The starting design is a 119-residue nanobody (VHH) that sits against a mostly helical surface of its target, the DnaJ homologue subfamily C GRV2/DNAJC13 N-terminal domain-containing protein from Clupeocephala. Every structure here, and every gain or loss in binding, is a computed estimate and not a measurement.

Target sequence: FVRLLFHSLQGLFSENKEKLINNAILALLSQDTELPALNTELESHFQAIRRLVASKAGFQAFTQLPKFREKLGVKTVKALKRNNNGVTHAAIDMLCALMCVSHLSMEMSTYLNPW

Starting design: QVQLVESGGGLVQAGGSLRLSCAASGITFSILFMGWYRQAPGKERELVAGIIESLGFIYYADSVKGRFTISRDNAKNTVYLQMNSLKPEDTAVYYCAAIDASRNPRLYWGQGTQVTVSS

Numbering is sequential along each chain, with no antibody scheme applied. The binder's CDR2 supplies much of the interface, laying Ile52, Leu55, Phe57 and Tyr59 along the target from Glu70 to Lys81. Binder Leu32 and Ser54 meet target Met99, while Ile99 and Pro105 of CDR3 rest on target Ile92. Binder Ile31, Met34, Arg72 and Asn74 gather around target Trp115.

## Candidate 1

The mutations are Leu55 to Gly and Phe57 to Trp, and the pair is predicted to underperform the running best, at this point the starting design. In CDR2, Leu55 lies against target Leu72 and Leu95, and Phe57 covers target Glu70, Gly73 and Val74. The variant has no reliable pose. Either the lost leucine side chain or the bulkier ring could be responsible.

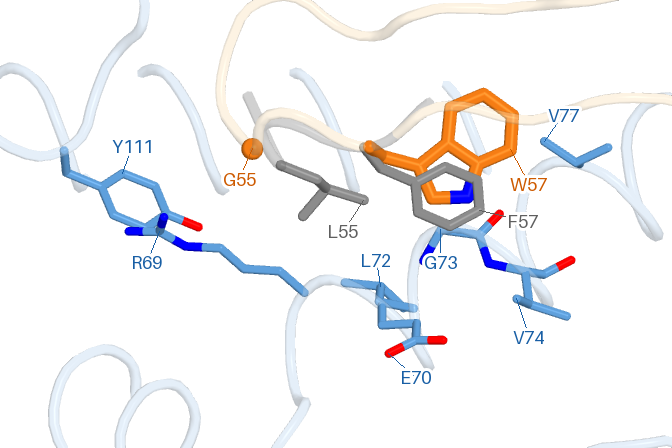
Leu55 to Gly and Phe57 to Trp, overlaid on the earlier pose near target Leu72, Gly73 and Val74, with old side chains gray, new ones orange and target residues blue. Only one of the repeated predictions is pictured each time, with dashes for its possible hydrogen bonds; the discussion ignores those that don't recur across predictions.

## Candidate 2

Binding is examined for Ile52 to Pro, and the computed result is a large loss. Ile52 reaches from CDR2 to target Thr76 and Leu95, whereas the proline variant cannot be placed with confidence. Proline probably gives up that hydrophobic contact and may also distort the loop's backbone.

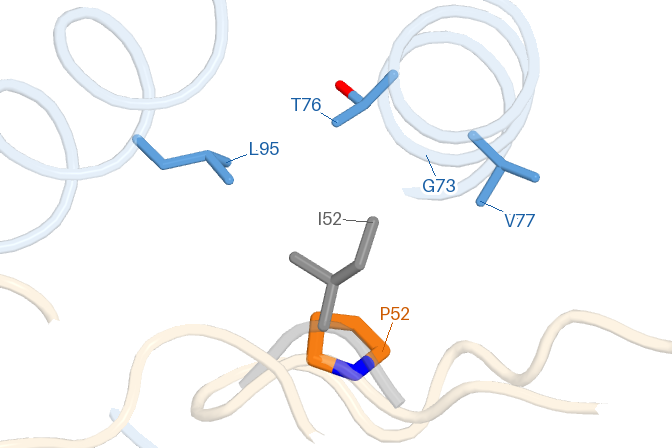
Ile52 to Pro, overlaid on the earlier pose beside target Thr76 and Leu95.

## Candidate 3

Put simply, Ile31 to Phe, Glu53 to Gln and Phe57 to Tyr are predicted to make this binder stick far less tightly. Beforehand, Ile31 in CDR1 touches target Trp115, Glu53 has no consistent partner, and Phe57 lies over target Gly73. No dependable pose emerges, so the cause is open, although a tyrosine hydroxyl could be awkward in a close nonpolar contact.

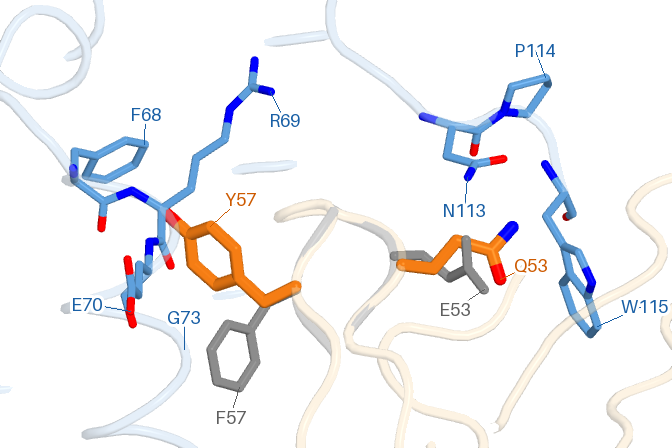
Phe57 to Tyr and Glu53 to Gln, overlaid on the earlier pose with target Glu70, Gly73 and Trp115.

## Candidate 4

If we change Leu55 to Val, we can expect looser binding. The variant's placement is uncertain. Valine is still hydrophobic, but it is shorter and branches nearer the backbone, so it may not reproduce leucine's fit against target Leu72 and Leu95.

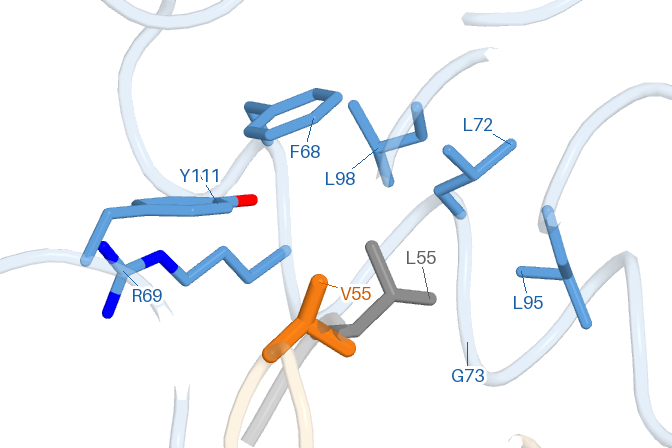
Leu55 to Val, overlaid on the earlier pose near target Leu72, Leu95 and Leu98.

## Candidate 5

It is Pro105 to Val that is considered here: predicted binding worsens. The CDR3 proline leans on target Ile92, and no trustworthy pose shows what valine does instead. A similarly small nonpolar side chain appears insufficient to replace it.

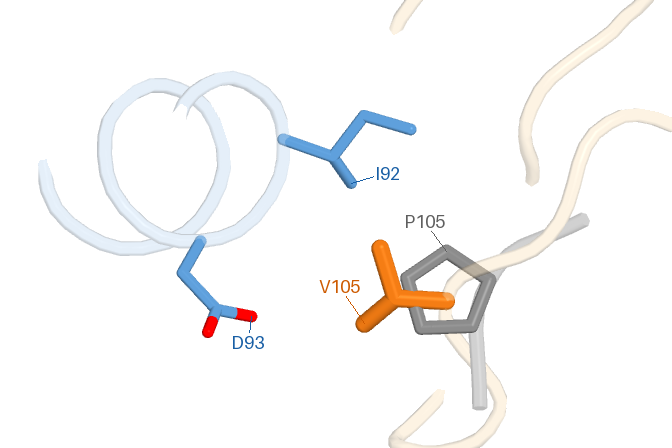
Pro105 to Val beside target Ile92 and Asp93.

## Candidate 6

The mutation is Tyr59 to Gly, and its computed standing is far below the running best. This CDR2 tyrosine rests on target Val77 and hydrogen-bonds to target Lys81. Glycine has no side chain for either job, which plausibly explains why the variant finds no settled pose.

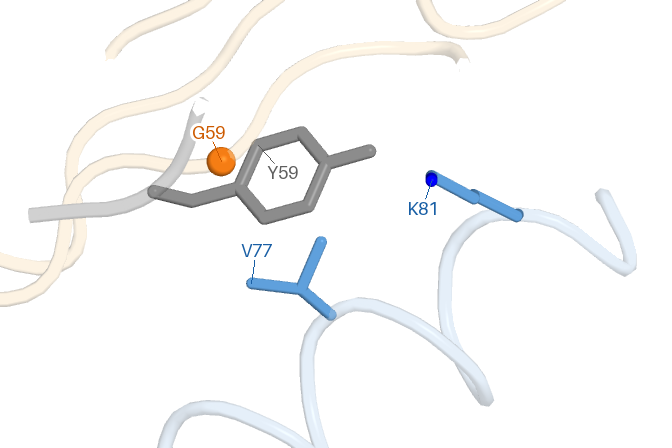
Tyr59 to Gly beside target Val77 and Lys81.

## Candidate 7

For Ile31 to Trp, Ile52 to Met and Glu53 to His together, the result is a large loss of predicted binding. The two isoleucines normally meet the target, Ile31 at Trp115 and Ile52 at Thr76 and Leu95. Their replacements may fit those surfaces poorly, but the pose is unreliable and the three effects cannot be separated.

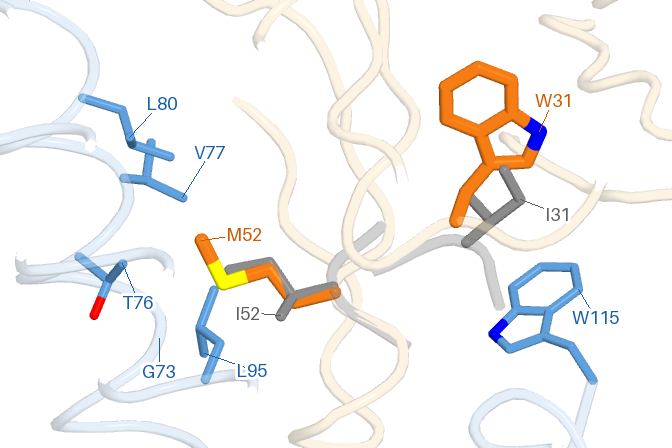
Ile52 to Met and Ile31 to Trp with target Thr76, Leu95 and Trp115.

## Candidate 8

In short, Pro105 to Arg makes the modelled binder stick more tightly. Arginine keeps the contact with target Ile92, adds target His89 and forms a salt bridge with target Asp93, although binder Ser54 loses its contact with target Met99. A long aliphatic stem ending in a positive charge seems well matched to a hydrophobic residue beside an acidic one. This candidate becomes the running best.

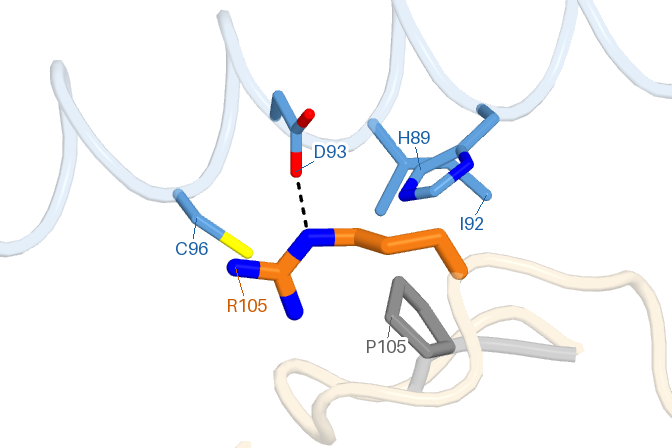
Pro105 to Arg with target His89, Ile92, Asp93 and Cys96.

## Candidate 9

If we introduce Ile31 to Trp and Phe33 to Asn in CDR1, we see much looser predicted binding. In the running best, Ile31 has no steady partner, while Phe33 sits against target Leu80. Trading that ring for a small polar amide probably removes useful packing, but the tryptophan may also matter, and there is no convincing pose to consult.

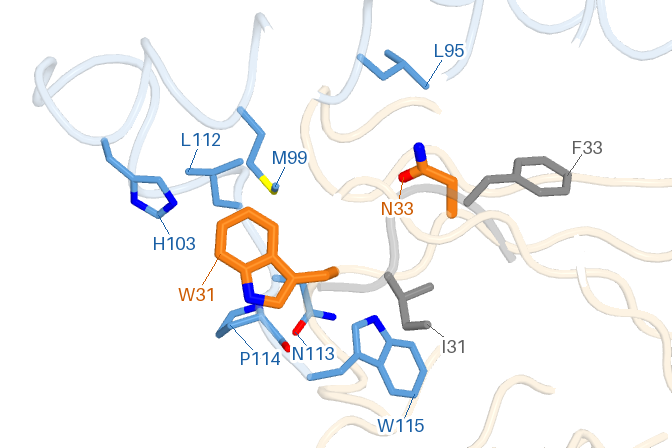
Phe33 to Asn and Ile31 to Trp, overlaid on the earlier pose with target Leu95, Met99 and Trp115.

## Candidate 10

Here it is Ser54 to Ile with Arg106 to Gln: computed binding improves. Ser54 in CDR2 only grazes target Leu95 and Leu112, whereas isoleucine nestles among target Leu98, Met99 and Leu112. Position 106 in CDR3 just brushes target Ile92 before and after. Elsewhere, binder Arg105 gains a backbone hydrogen bond to target His89, and binder Leu55 leaves target Leu95. Filling the hydrophobic patch is the likelier cause, though neither mutation is tested alone. Both are carried forward.

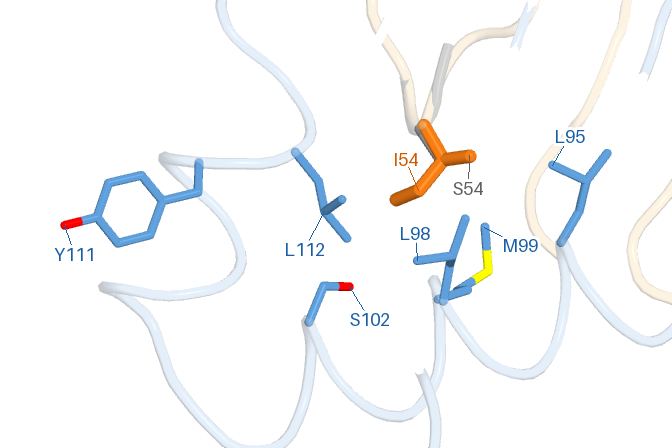
Ser54 to Ile among target Leu98, Met99 and Leu112.

## Candidate 11

The mutations are Leu55 to Val and Tyr59 to Asp, and in the prediction they underperform the running best. Val55 keeps target Leu72 and adds target Arg69. Asp59 still touches target Val77 but loses tyrosine's packing and hydrogen bond with target Lys81, perhaps being too short despite its complementary charge. Binder Leu47 picks up that lysine, while binder Ile52 loses target Leu95. Since valine alone also hurts in candidate 4, both mutations may contribute.

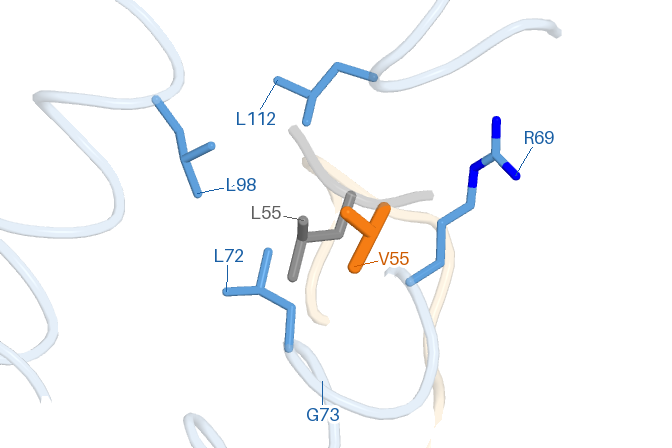
Leu55 to Val beside target Arg69 and Leu72.

## Candidate 12

Binding is assessed for Leu55 to Gln, Ile58 to Phe and Ile99 to Phe, and the modelled result is a large loss. Leu55 touches target Leu72, Ile99 touches target Ile92, and Ile58 makes no lasting contact. Added polarity at 55 or bulk at 99 could disturb these nonpolar pairings, but the variant cannot be positioned reliably.

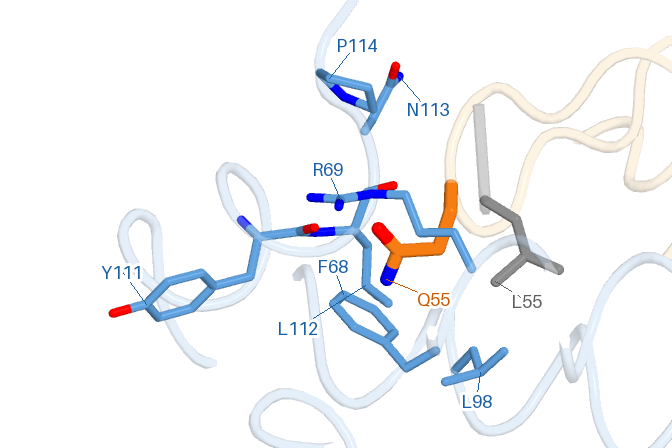
Leu55 to Gln, overlaid on the earlier pose near target Arg69, Leu98 and Leu112.

## Candidate 13

Put simply, Glu53 to Ser, Ser102 to Asp and Asn104 to Arg are expected to make the binder hold on more tightly. Their own contacts do not explain why: positions 53 in CDR2 and 104 in CDR3 at most skim the target, and 102 has no steady partner. The gains appear elsewhere, with binder Leu32 and Arg105 reaching target Cys96 and binder Phe57 reaching target Val77, though the backbone hydrogen bond to target His89 disappears. The loops may be settling differently. All three mutations join the running best.

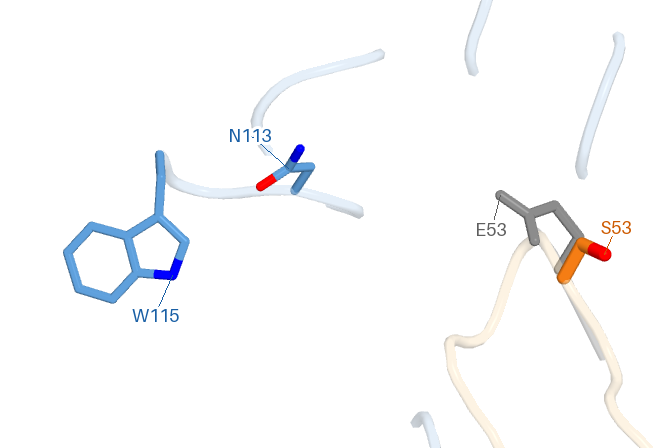
Glu53 to Ser near target Asn113 and Trp115.

## Candidate 14

If we change Arg105 to Glu, the prediction is looser binding. Arginine spans target His89, Ile92, Asp93 and Cys96, whereas glutamate only brushes His89 and loses the salt bridge, probably repelled by Asp93. Binder Arg104 takes over the bridge and some of the packing, but binder Leu32, Ile54 and Phe57 each shed a contact. The positive charge seems better placed at 105.

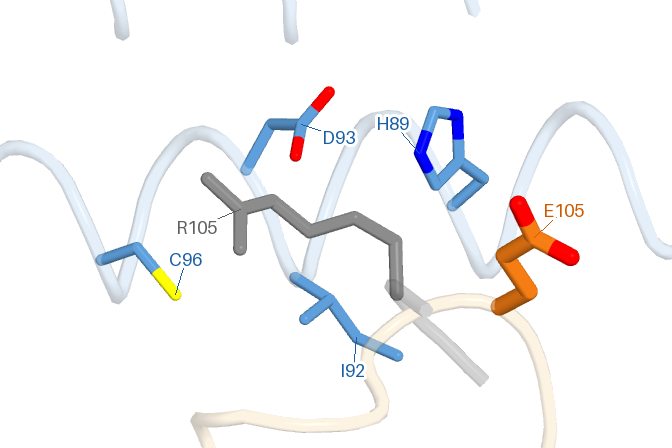
Arg105 to Glu with target His89, Ile92, Asp93 and Cys96.

## Candidate 15

It is Ser30 to Val with Leu32 to Tyr, both in CDR1, that is weighed here: modelled binding worsens sharply. The local contacts offer little explanation, as Val30 meets target Met99 more fully than serine does and Tyr32 retains target Leu95, Cys96 and Met99. However, binder Ile52 loses target Leu95 and binder Ala101 loses target Met99, so the larger residues may be displacing their neighbours.

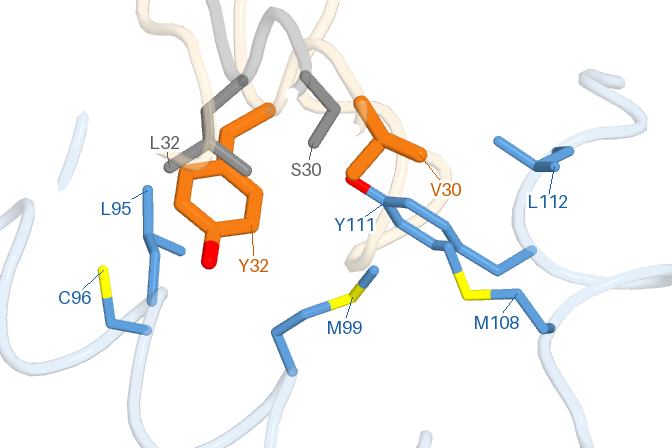
Leu32 to Tyr and Ser30 to Val near target Leu95, Cys96 and Met99.

## Candidate 16

The mutation is Phe57 to Gln, and its predicted binding falls far short of the running best. The ring covers target Glu70, Gly73, Val74 and Val77, of which glutamine keeps only Gly73. Neighbouring CDR2 contacts rearrange, and binder Ile54 loses target Leu112. A glycine leaves a flat patch on a helix, which probably suits an aromatic ring better than a flexible polar chain.

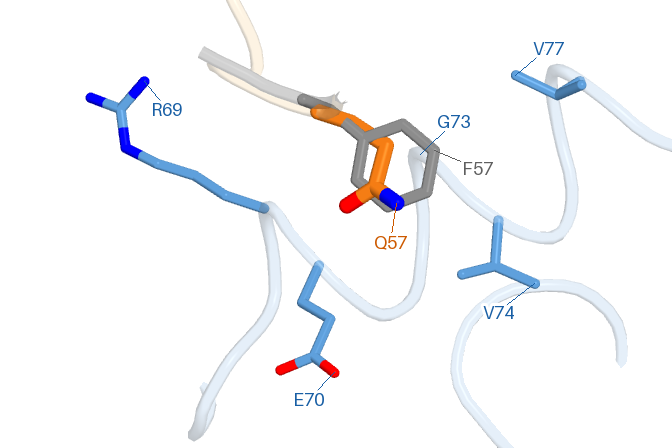
Phe57 to Gln against target Glu70, Gly73, Val74 and Val77.

## What this target wants

The best design overall is candidate 13, predicted to bind far better than the start and with a confidently modelled interface. It carries Glu53 to Ser, Ser54 to Ile, Ser102 to Asp, Asn104 to Arg, Pro105 to Arg and Arg106 to Gln.

Final design: QVQLVESGGGLVQAGGSLRLSCAASGITFSILFMGWYRQAPGKERELVAGIISILGFIYYADSVKGRFTISRDNAKNTVYLQMNSLKPEDTAVYYCAAIDADRRRQLYWGQGTQVTVSS

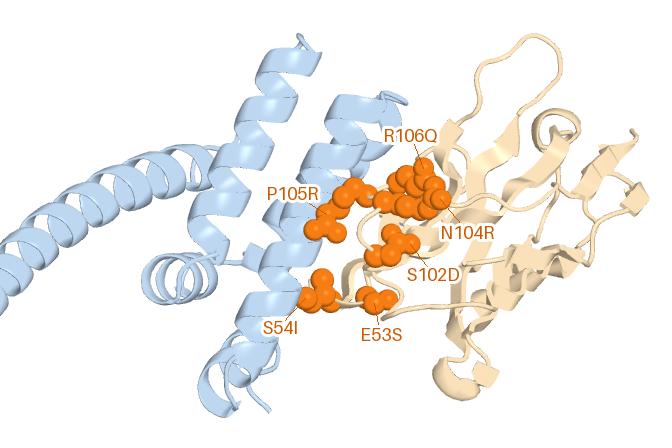
The whole final complex, with the target pale blue, the binder pale orange and side chains that differ from the start as orange spheres.

The predictions favor a largely hydrophobic CDR2: Ile52 against target Thr76 and Leu95, Ile54 among target Leu98, Met99 and Leu112, Leu55 on target Leu72, and Phe57 over target Gly73. Tyr59 adds both packing and a hydrogen bond to target Lys81. Binder Leu32, Phe33 and Ile99 extend the nonpolar surface, although they are varied only in combinations. In CDR3, the favored residue at 105 is arginine, which crosses target Ile92 and pairs with target Asp93, and it is the only gain traced to a single mutation.

The predictions disfavor valine or glutamate at binder position 105, proline at 52, a shorter side chain at 55, and loss of the ring at 57 or 59. Combinations that put large aromatics at 31 or 32 also fare poorly. Peripheral binder positions such as 53, 102, 104 and 106 appear to offer more room for change, provided the hydrophobic contacts and the salt bridge stay in place.